# Mutating a minibinder against phosphoribosyl-ATP pyrophosphohydrolase

The target is phosphoribosyl-ATP pyrophosphohydrolase from Pseudomonadota.

Target sequence: MNAQDFIEAVKLVVRDGAAEGVLSMAENPPGRGVTTEAKARAQWLKSLSHHDREQVLKLVEEGVDSAIFGLLCVIDGVRAVEDCGDKGSFELHYVKHGLSTPLNPENLIFLHDLFN

Starting binder: SVLLADLTPRQRAAFERLRELAENPEGASKEELRAAIAEVIDAAEELVGDDEEARRILDSQRRALYYADPELQVKKMPQRLRVIGIDIDVLLQ

All structures and binding outcomes here are computed predictions, not measurements.

## Leu72→Asn

Q: Is the Leu72→Asn mutant a stronger or weaker binder than the starting design?

A: Neither; it is predicted to bind equivalently. In binder helix 4, Leu72 rests against target Val78 and Ala80. Asparagine keeps only the Val78 contact, so the other appears dispensable. The starting design remains the current lead.

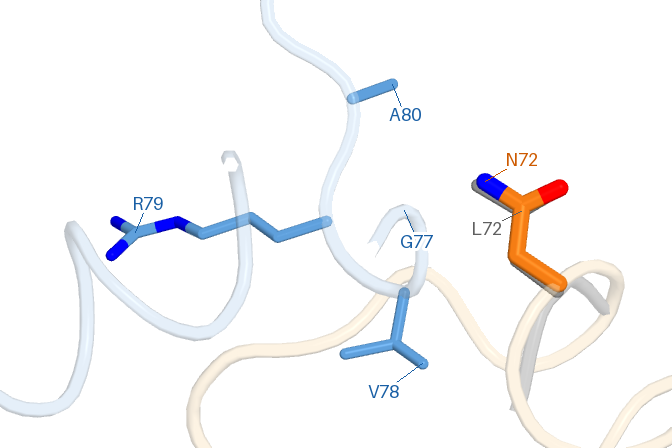
Leu72→Asn, with the old side chain gray, the new one orange, and target Gly77, Val78, Arg79 and Ala80 blue. Only one of the repeated predictions is pictured each time, with dashes for its possible hydrogen bonds; the text counts only contacts that most of the models share.

## Ala68→Ser + Leu72→Val

Q: Does Ala68→Ser + Leu72→Val weaken binding?

A: Yes, predicted binding falls sharply. Binder loop residue Ala68 and nearby Leu72 both contact target Val78, but the mutant cannot be placed reliably. Added polarity or a shorter, branched side chain might spoil this hydrophobic fit; either mutation could be responsible.

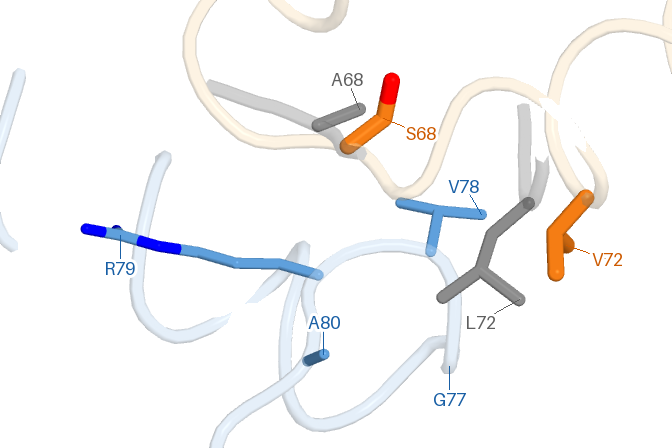
Ala68→Ser + Leu72→Val beside target Val78 and Ala80.

## Asp69→Tyr

Q: Does Asp69→Tyr help or harm binding?

A: It harms predicted binding. In the binder's loop, Asp69 hydrogen-bonds to the backbones of target Val78 and Ala80. With tyrosine, no dependable complex emerges, perhaps because the bulky ring disturbs this close approach.

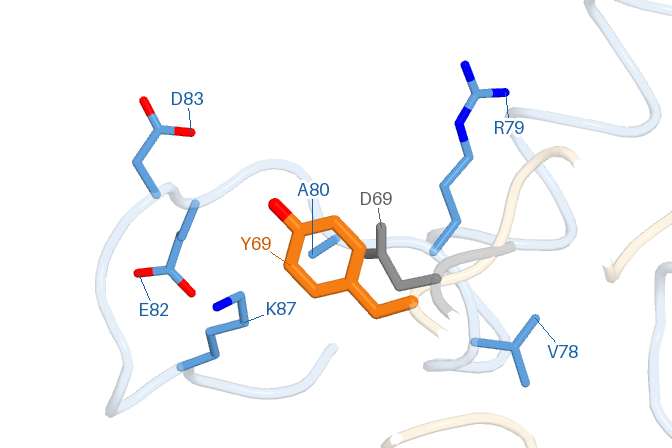
Asp69→Tyr near target Val78, Arg79 and Ala80.

## Arg63→Ala

Q: Would Arg63→Ala make a stronger or weaker candidate?

A: Far weaker, the prediction suggests. From binder helix 3, Arg63 forms a salt bridge with target Asp65, lies against target Phe69 and hydrogen-bonds to target Asn116. Alanine lacks the charge and reach for these roles, and the binder's placement becomes uncertain.

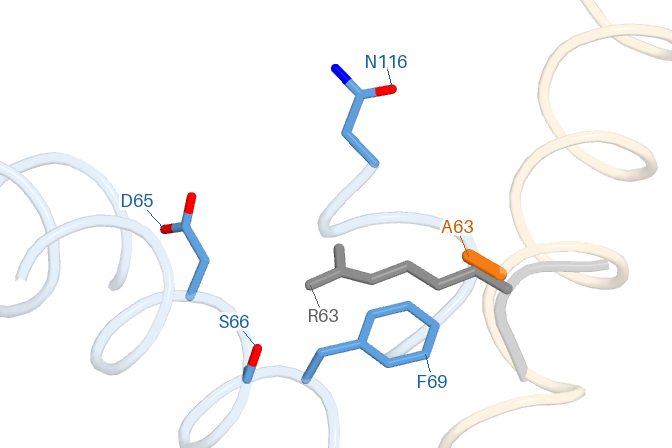
Arg63→Ala with target Asp65, Phe69 and Asn116.

## Tyr67→Arg

Q: What does Tyr67→Arg do to affinity?

A: It lowers predicted affinity. Tyr67, in binder helix 3, rests on target Ser66 and Phe69, hydrogen-bonding to that serine and, through backbone, to target Arg79. The mutant has no reliable docking arrangement, suggesting that a flexible, charged chain substitutes poorly for the ring.

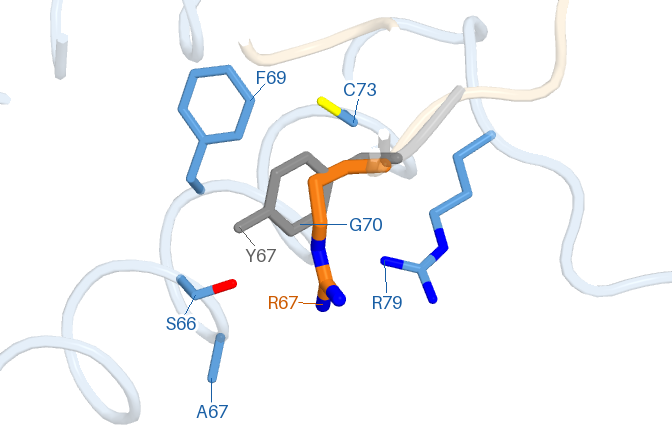
Tyr67→Arg among target Ser66, Phe69 and Arg79.

## Arg80→Ala

Q: Where does Arg80→Ala belong: stronger binder, weaker binder or no change?

A: Stronger binder, by a large predicted margin. In binder helix 4, Arg80 forms a salt bridge with target Asp113 and a hydrogen bond to the target Leu108 backbone. Alanine loses both but retains contact with target Phe110.

Meanwhile, binder Gln79 gains hydrogen bonds to the backbones of target Pro105 and Leu108, plus contact with target Glu106. Removing bulk may let the helix settle against this loop. The mutant becomes the current lead.

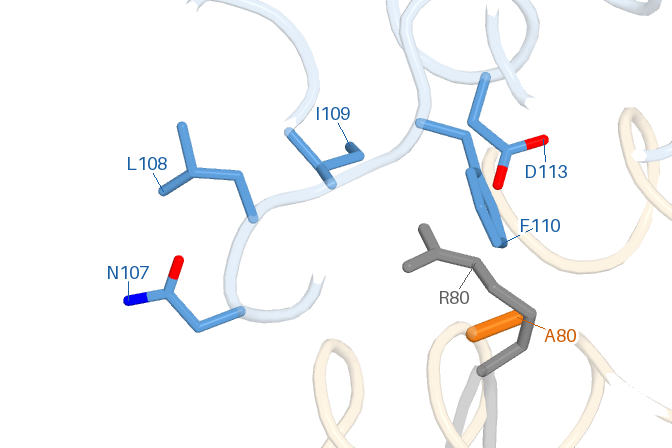
Arg80→Ala facing target Leu108, Phe110 and Asp113.

## Arg55→Ala

Q: Is the Arg55→Ala mutant stronger or weaker than the current lead?

A: Stronger, as modelled, and it is carried forward. Neither residue at this helix 3 position holds a target contact. Binder Tyr67 newly meets target Gly70, but the contacts offer no direct explanation.

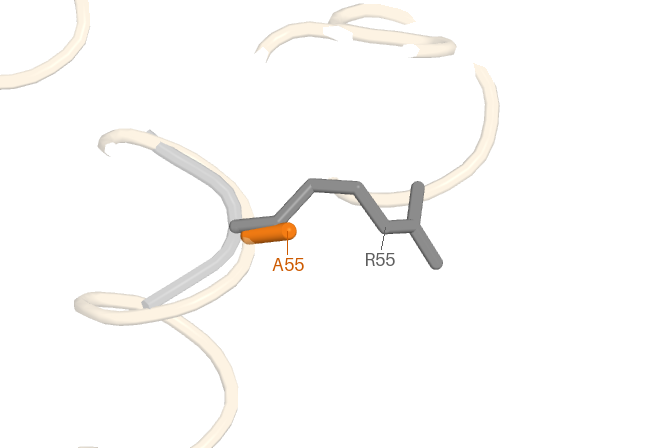
Arg55→Ala, with no target residue close enough to draw.

## Gln61→Glu

Q: Does Gln61→Glu weaken binding?

A: No, predicted binding looks unaffected. Gln61, in binder helix 3, hydrogen-bonds to target His112 and Asp113. Glutamate keeps the histidine bond but puts negative charge beside the aspartate, and binder Tyr67 loses contact with target Gly70. Both changes seem tolerated, and the current lead stays.

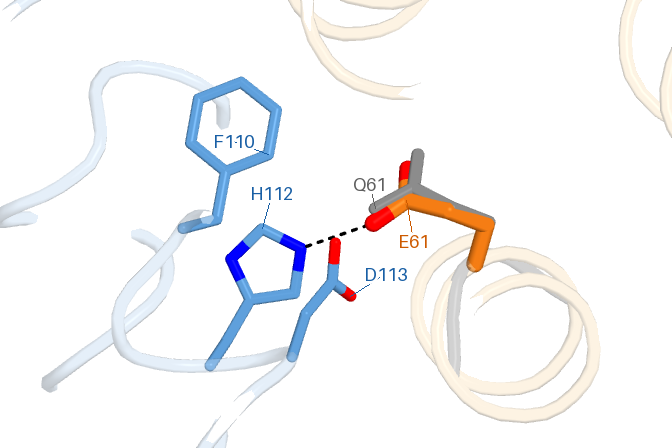
Gln61→Glu beside target His112 and Asp113.

## Gln61→Glu + Gln73→Leu

Q: Does Gln61→Glu + Gln73→Leu help or harm?

A: Neither, according to the prediction. Glutamate again bonds to target His112 near the like-charged Asp113. In binder helix 4, Gln73 only grazes target Val78; leucine makes fuller contact without evident benefit. The pair is set aside.

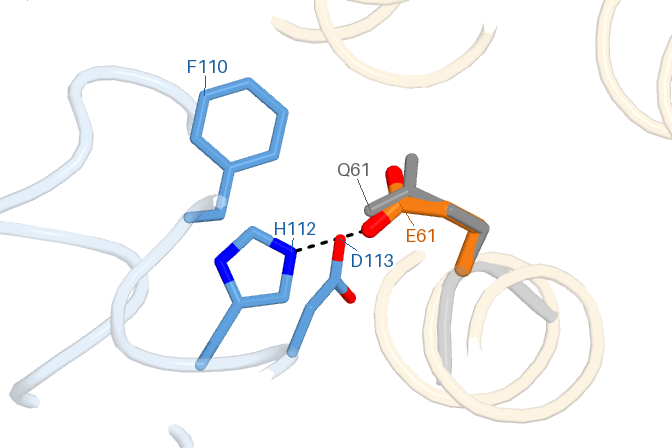
Gln61→Glu with target Phe110, His112 and Asp113.

## Gln61→Ile

Q: Would Gln61→Ile make a stronger or weaker candidate?

A: Weaker, by prediction. Isoleucine cannot make glutamine's hydrogen bonds to target His112 and Asp113, and binder Ser60 also loses its bond to that histidine's backbone. Since glutamate is tolerated, a polar partner for the histidine seems to matter.

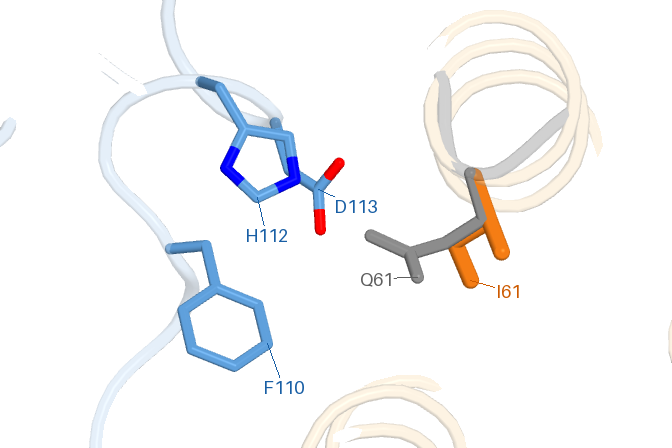
Gln61→Ile near target His112 and Asp113.

## Leu4→Tyr

Q: What does Leu4→Tyr do to affinity?

A: It leaves computed affinity essentially unchanged. Neither side chain in this binder loop steadily touches the target, and the mutation is not kept.

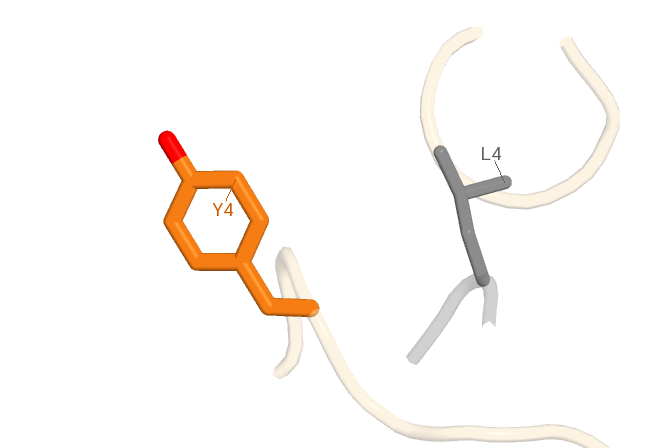
Leu4→Tyr, with the old binder laid onto the new pose and no target residue near enough to draw.

## Ala64→Gly + Gln73→Arg

Q: Is Ala64→Gly + Gln73→Arg stronger, weaker or no change?

A: A weaker binder, as modelled. In binder helix 3, glycine nearly loses alanine's contact with target Phe69, and binder Tyr67 leaves target Gly70. Binder Arg73 meets target Val78 more fully than glutamine does. Glycine may loosen both packing and helix, but neither mutation is tested alone.

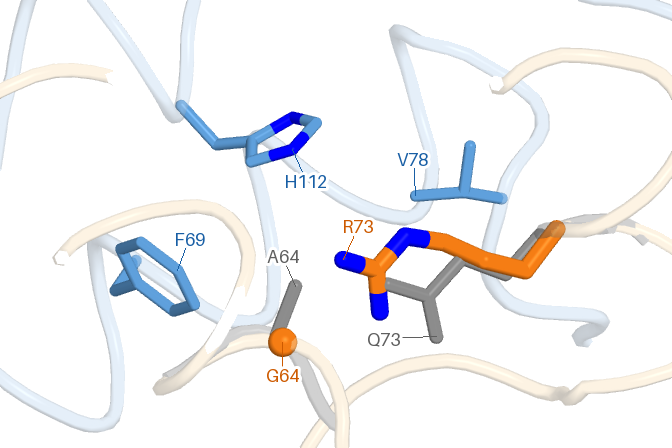
Ala64→Gly + Gln73→Arg with target Phe69, Val78 and His112.

## Arg56→Gln

Q: Is the Arg56→Gln mutant stronger or weaker than the current lead?

A: Neither; its expected binding is equivalent. Arg56, in binder helix 3, hydrogen-bonds to the backbones of target Asp113 and Asn116, whereas glutamine merely brushes the latter. Those bonds appear expendable, and the current lead stands.

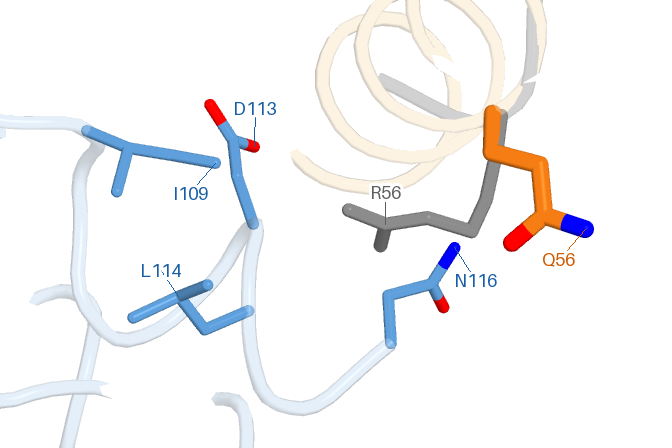
Arg56→Gln near target Asp113 and Asn116.

## Leu72→Phe

Q: Does Leu72→Phe weaken binding?

A: Yes, it is predicted to. Binder Leu72 now contacts target Val78, Arg79 and Ala80; phenylalanine trades Arg79 for target Lys87. Given the earlier tolerance of asparagine, the ring may simply be too bulky here.

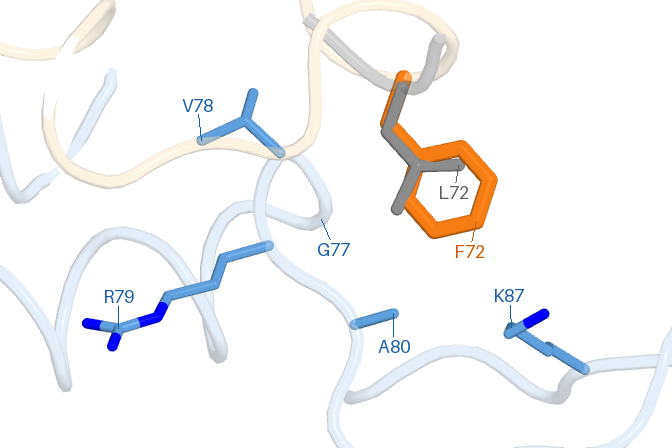
Leu72→Phe beside target Val78, Arg79, Ala80 and Lys87.

## Gln61→Glu + Met77→Phe

Q: Does Gln61→Glu + Met77→Phe help or harm?

A: It helps predicted binding, and both mutations enter the current lead. Glutamate retains the bond to target His112. Position 77, in binder helix 4, has no lasting target contact before or after, but neighbouring Lys76 gains a hydrogen bond to the target Asp76 backbone. Because Gln61→Glu alone is neutral, Phe77 probably contributes indirectly, by itself or together with the glutamate.

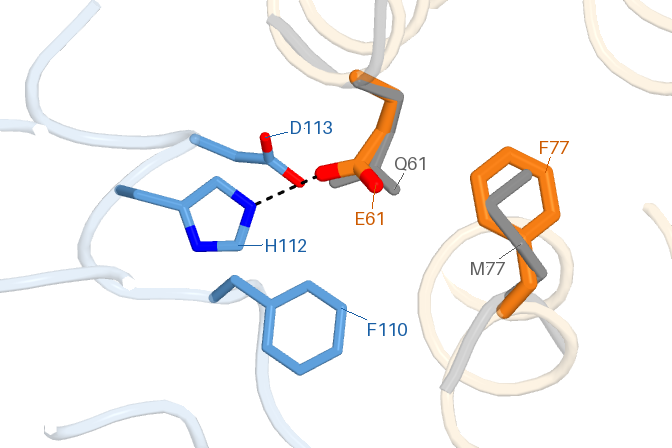
Gln61→Glu + Met77→Phe with target Phe110, His112 and Asp113.

## Arg56→Ser + Ala80→Met

Q: Would Arg56→Ser + Ala80→Met make a stronger or weaker candidate?

A: Weaker, the model suggests. Binder position 56 skims target Asn116 either way, and methionine, like alanine, touches target Phe110. Binder Ile57 gains contact with target Asp113, but binder Gln79 loses its bonds to target Pro105 and Leu108, as does binder Lys76 to target Asp76. Renewed bulk at position 80 is a plausible cause, though it is not isolated.

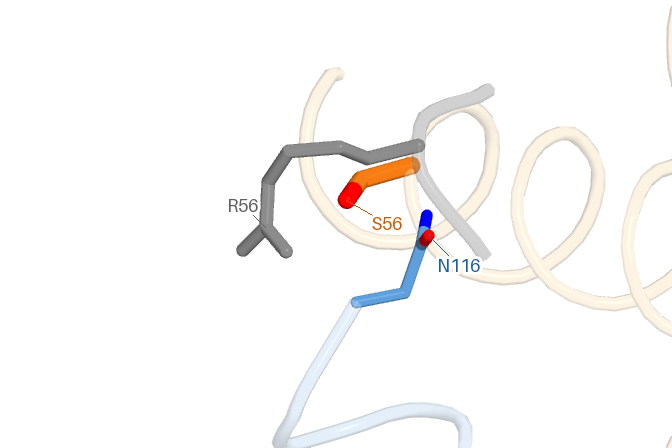
Arg56→Ser near target Asn116.

## Ser60→Tyr + Gln79→Lys

Q: What does Ser60→Tyr + Gln79→Lys do to affinity?

A: It greatly lowers predicted affinity. Tyrosine gives up serine's hydrogen bonds to target His112 and Asp113, instead touching target Phe115 and bonding to the target Asn116 backbone. Lysine loses glutamine's bonds to the backbones of target Pro105, Glu106 and Leu108, and its contact with target Phe110. Either disrupted polar site could explain the drop.

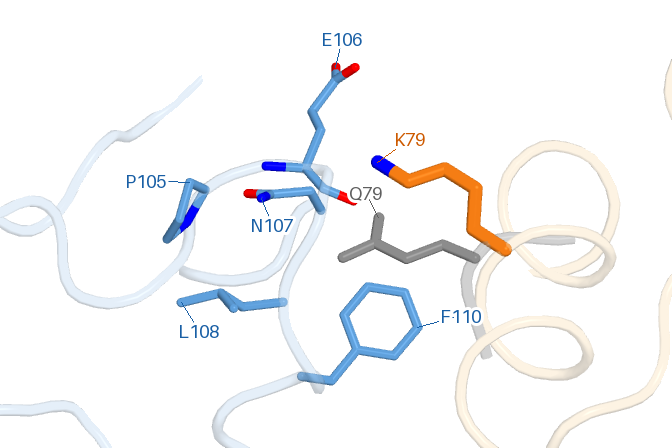
Gln79→Lys facing target Pro105, Glu106 and Leu108.

## Gln73→Leu

Q: Is Gln73→Leu stronger, weaker or no change?

A: No change is predicted, so it is not kept. Leucine again turns a glancing touch on target Val78 into packing, while binder Lys76 loses its bond to target Asp76. These effects may be minor or may cancel.

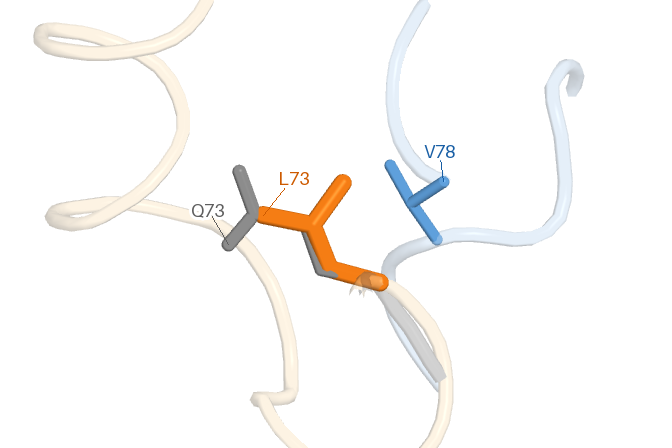
Gln73→Leu beside target Val78.

## What this target wants from a binder

The best design carries Arg55→Ala + Gln61→Glu + Met77→Phe + Arg80→Ala. It has a confidently modelled interface and is predicted to bind far better than the start.

Final binder: SVLLADLTPRQRAAFERLRELAENPEGASKEELRAAIAEVIDAAEELVGDDEEAARILDSERRALYYADPELQVKKFPQALRVIGIDIDVLLQ

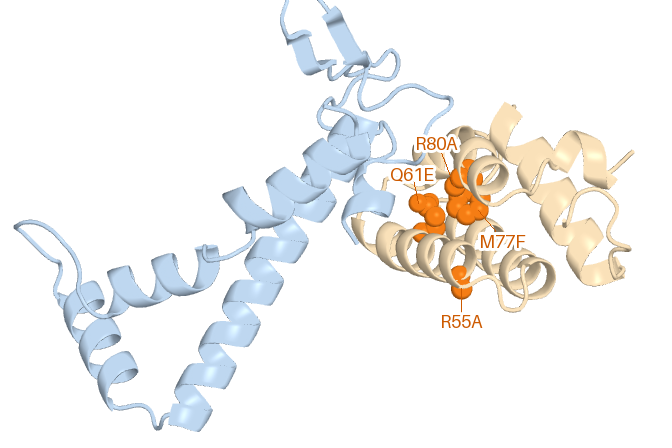
The final complex, with the target pale blue, the binder pale orange and the mutated side chains as orange spheres.

On binder helix 3, the predictions favor Arg63 opposite target Asp65, with Ala64 and aromatic Tyr67 against target Phe69. Small, polar Ser60 and glutamine or glutamate at 61 supply the binder's hydrogen bonds around target His112. In the following binder loop, Ala68 and Asp69 fit closely against target Val78.

On binder helix 4, they favor a small residue at 80 beside Gln79, which bonds to the target's loop backbone. Binder Ala55 and Phe77 (the latter alongside Glu61) are also favored, despite lacking steady target contacts.

The predictions argue against removing binder Arg63, or placing isoleucine at 61, arginine at 67 or aromatic rings at 69 or 72. Paired mutants also caution, less specifically, against bulk at 60 or 80, glycine at 64, lysine at 79, and serine at 68 with valine at 72.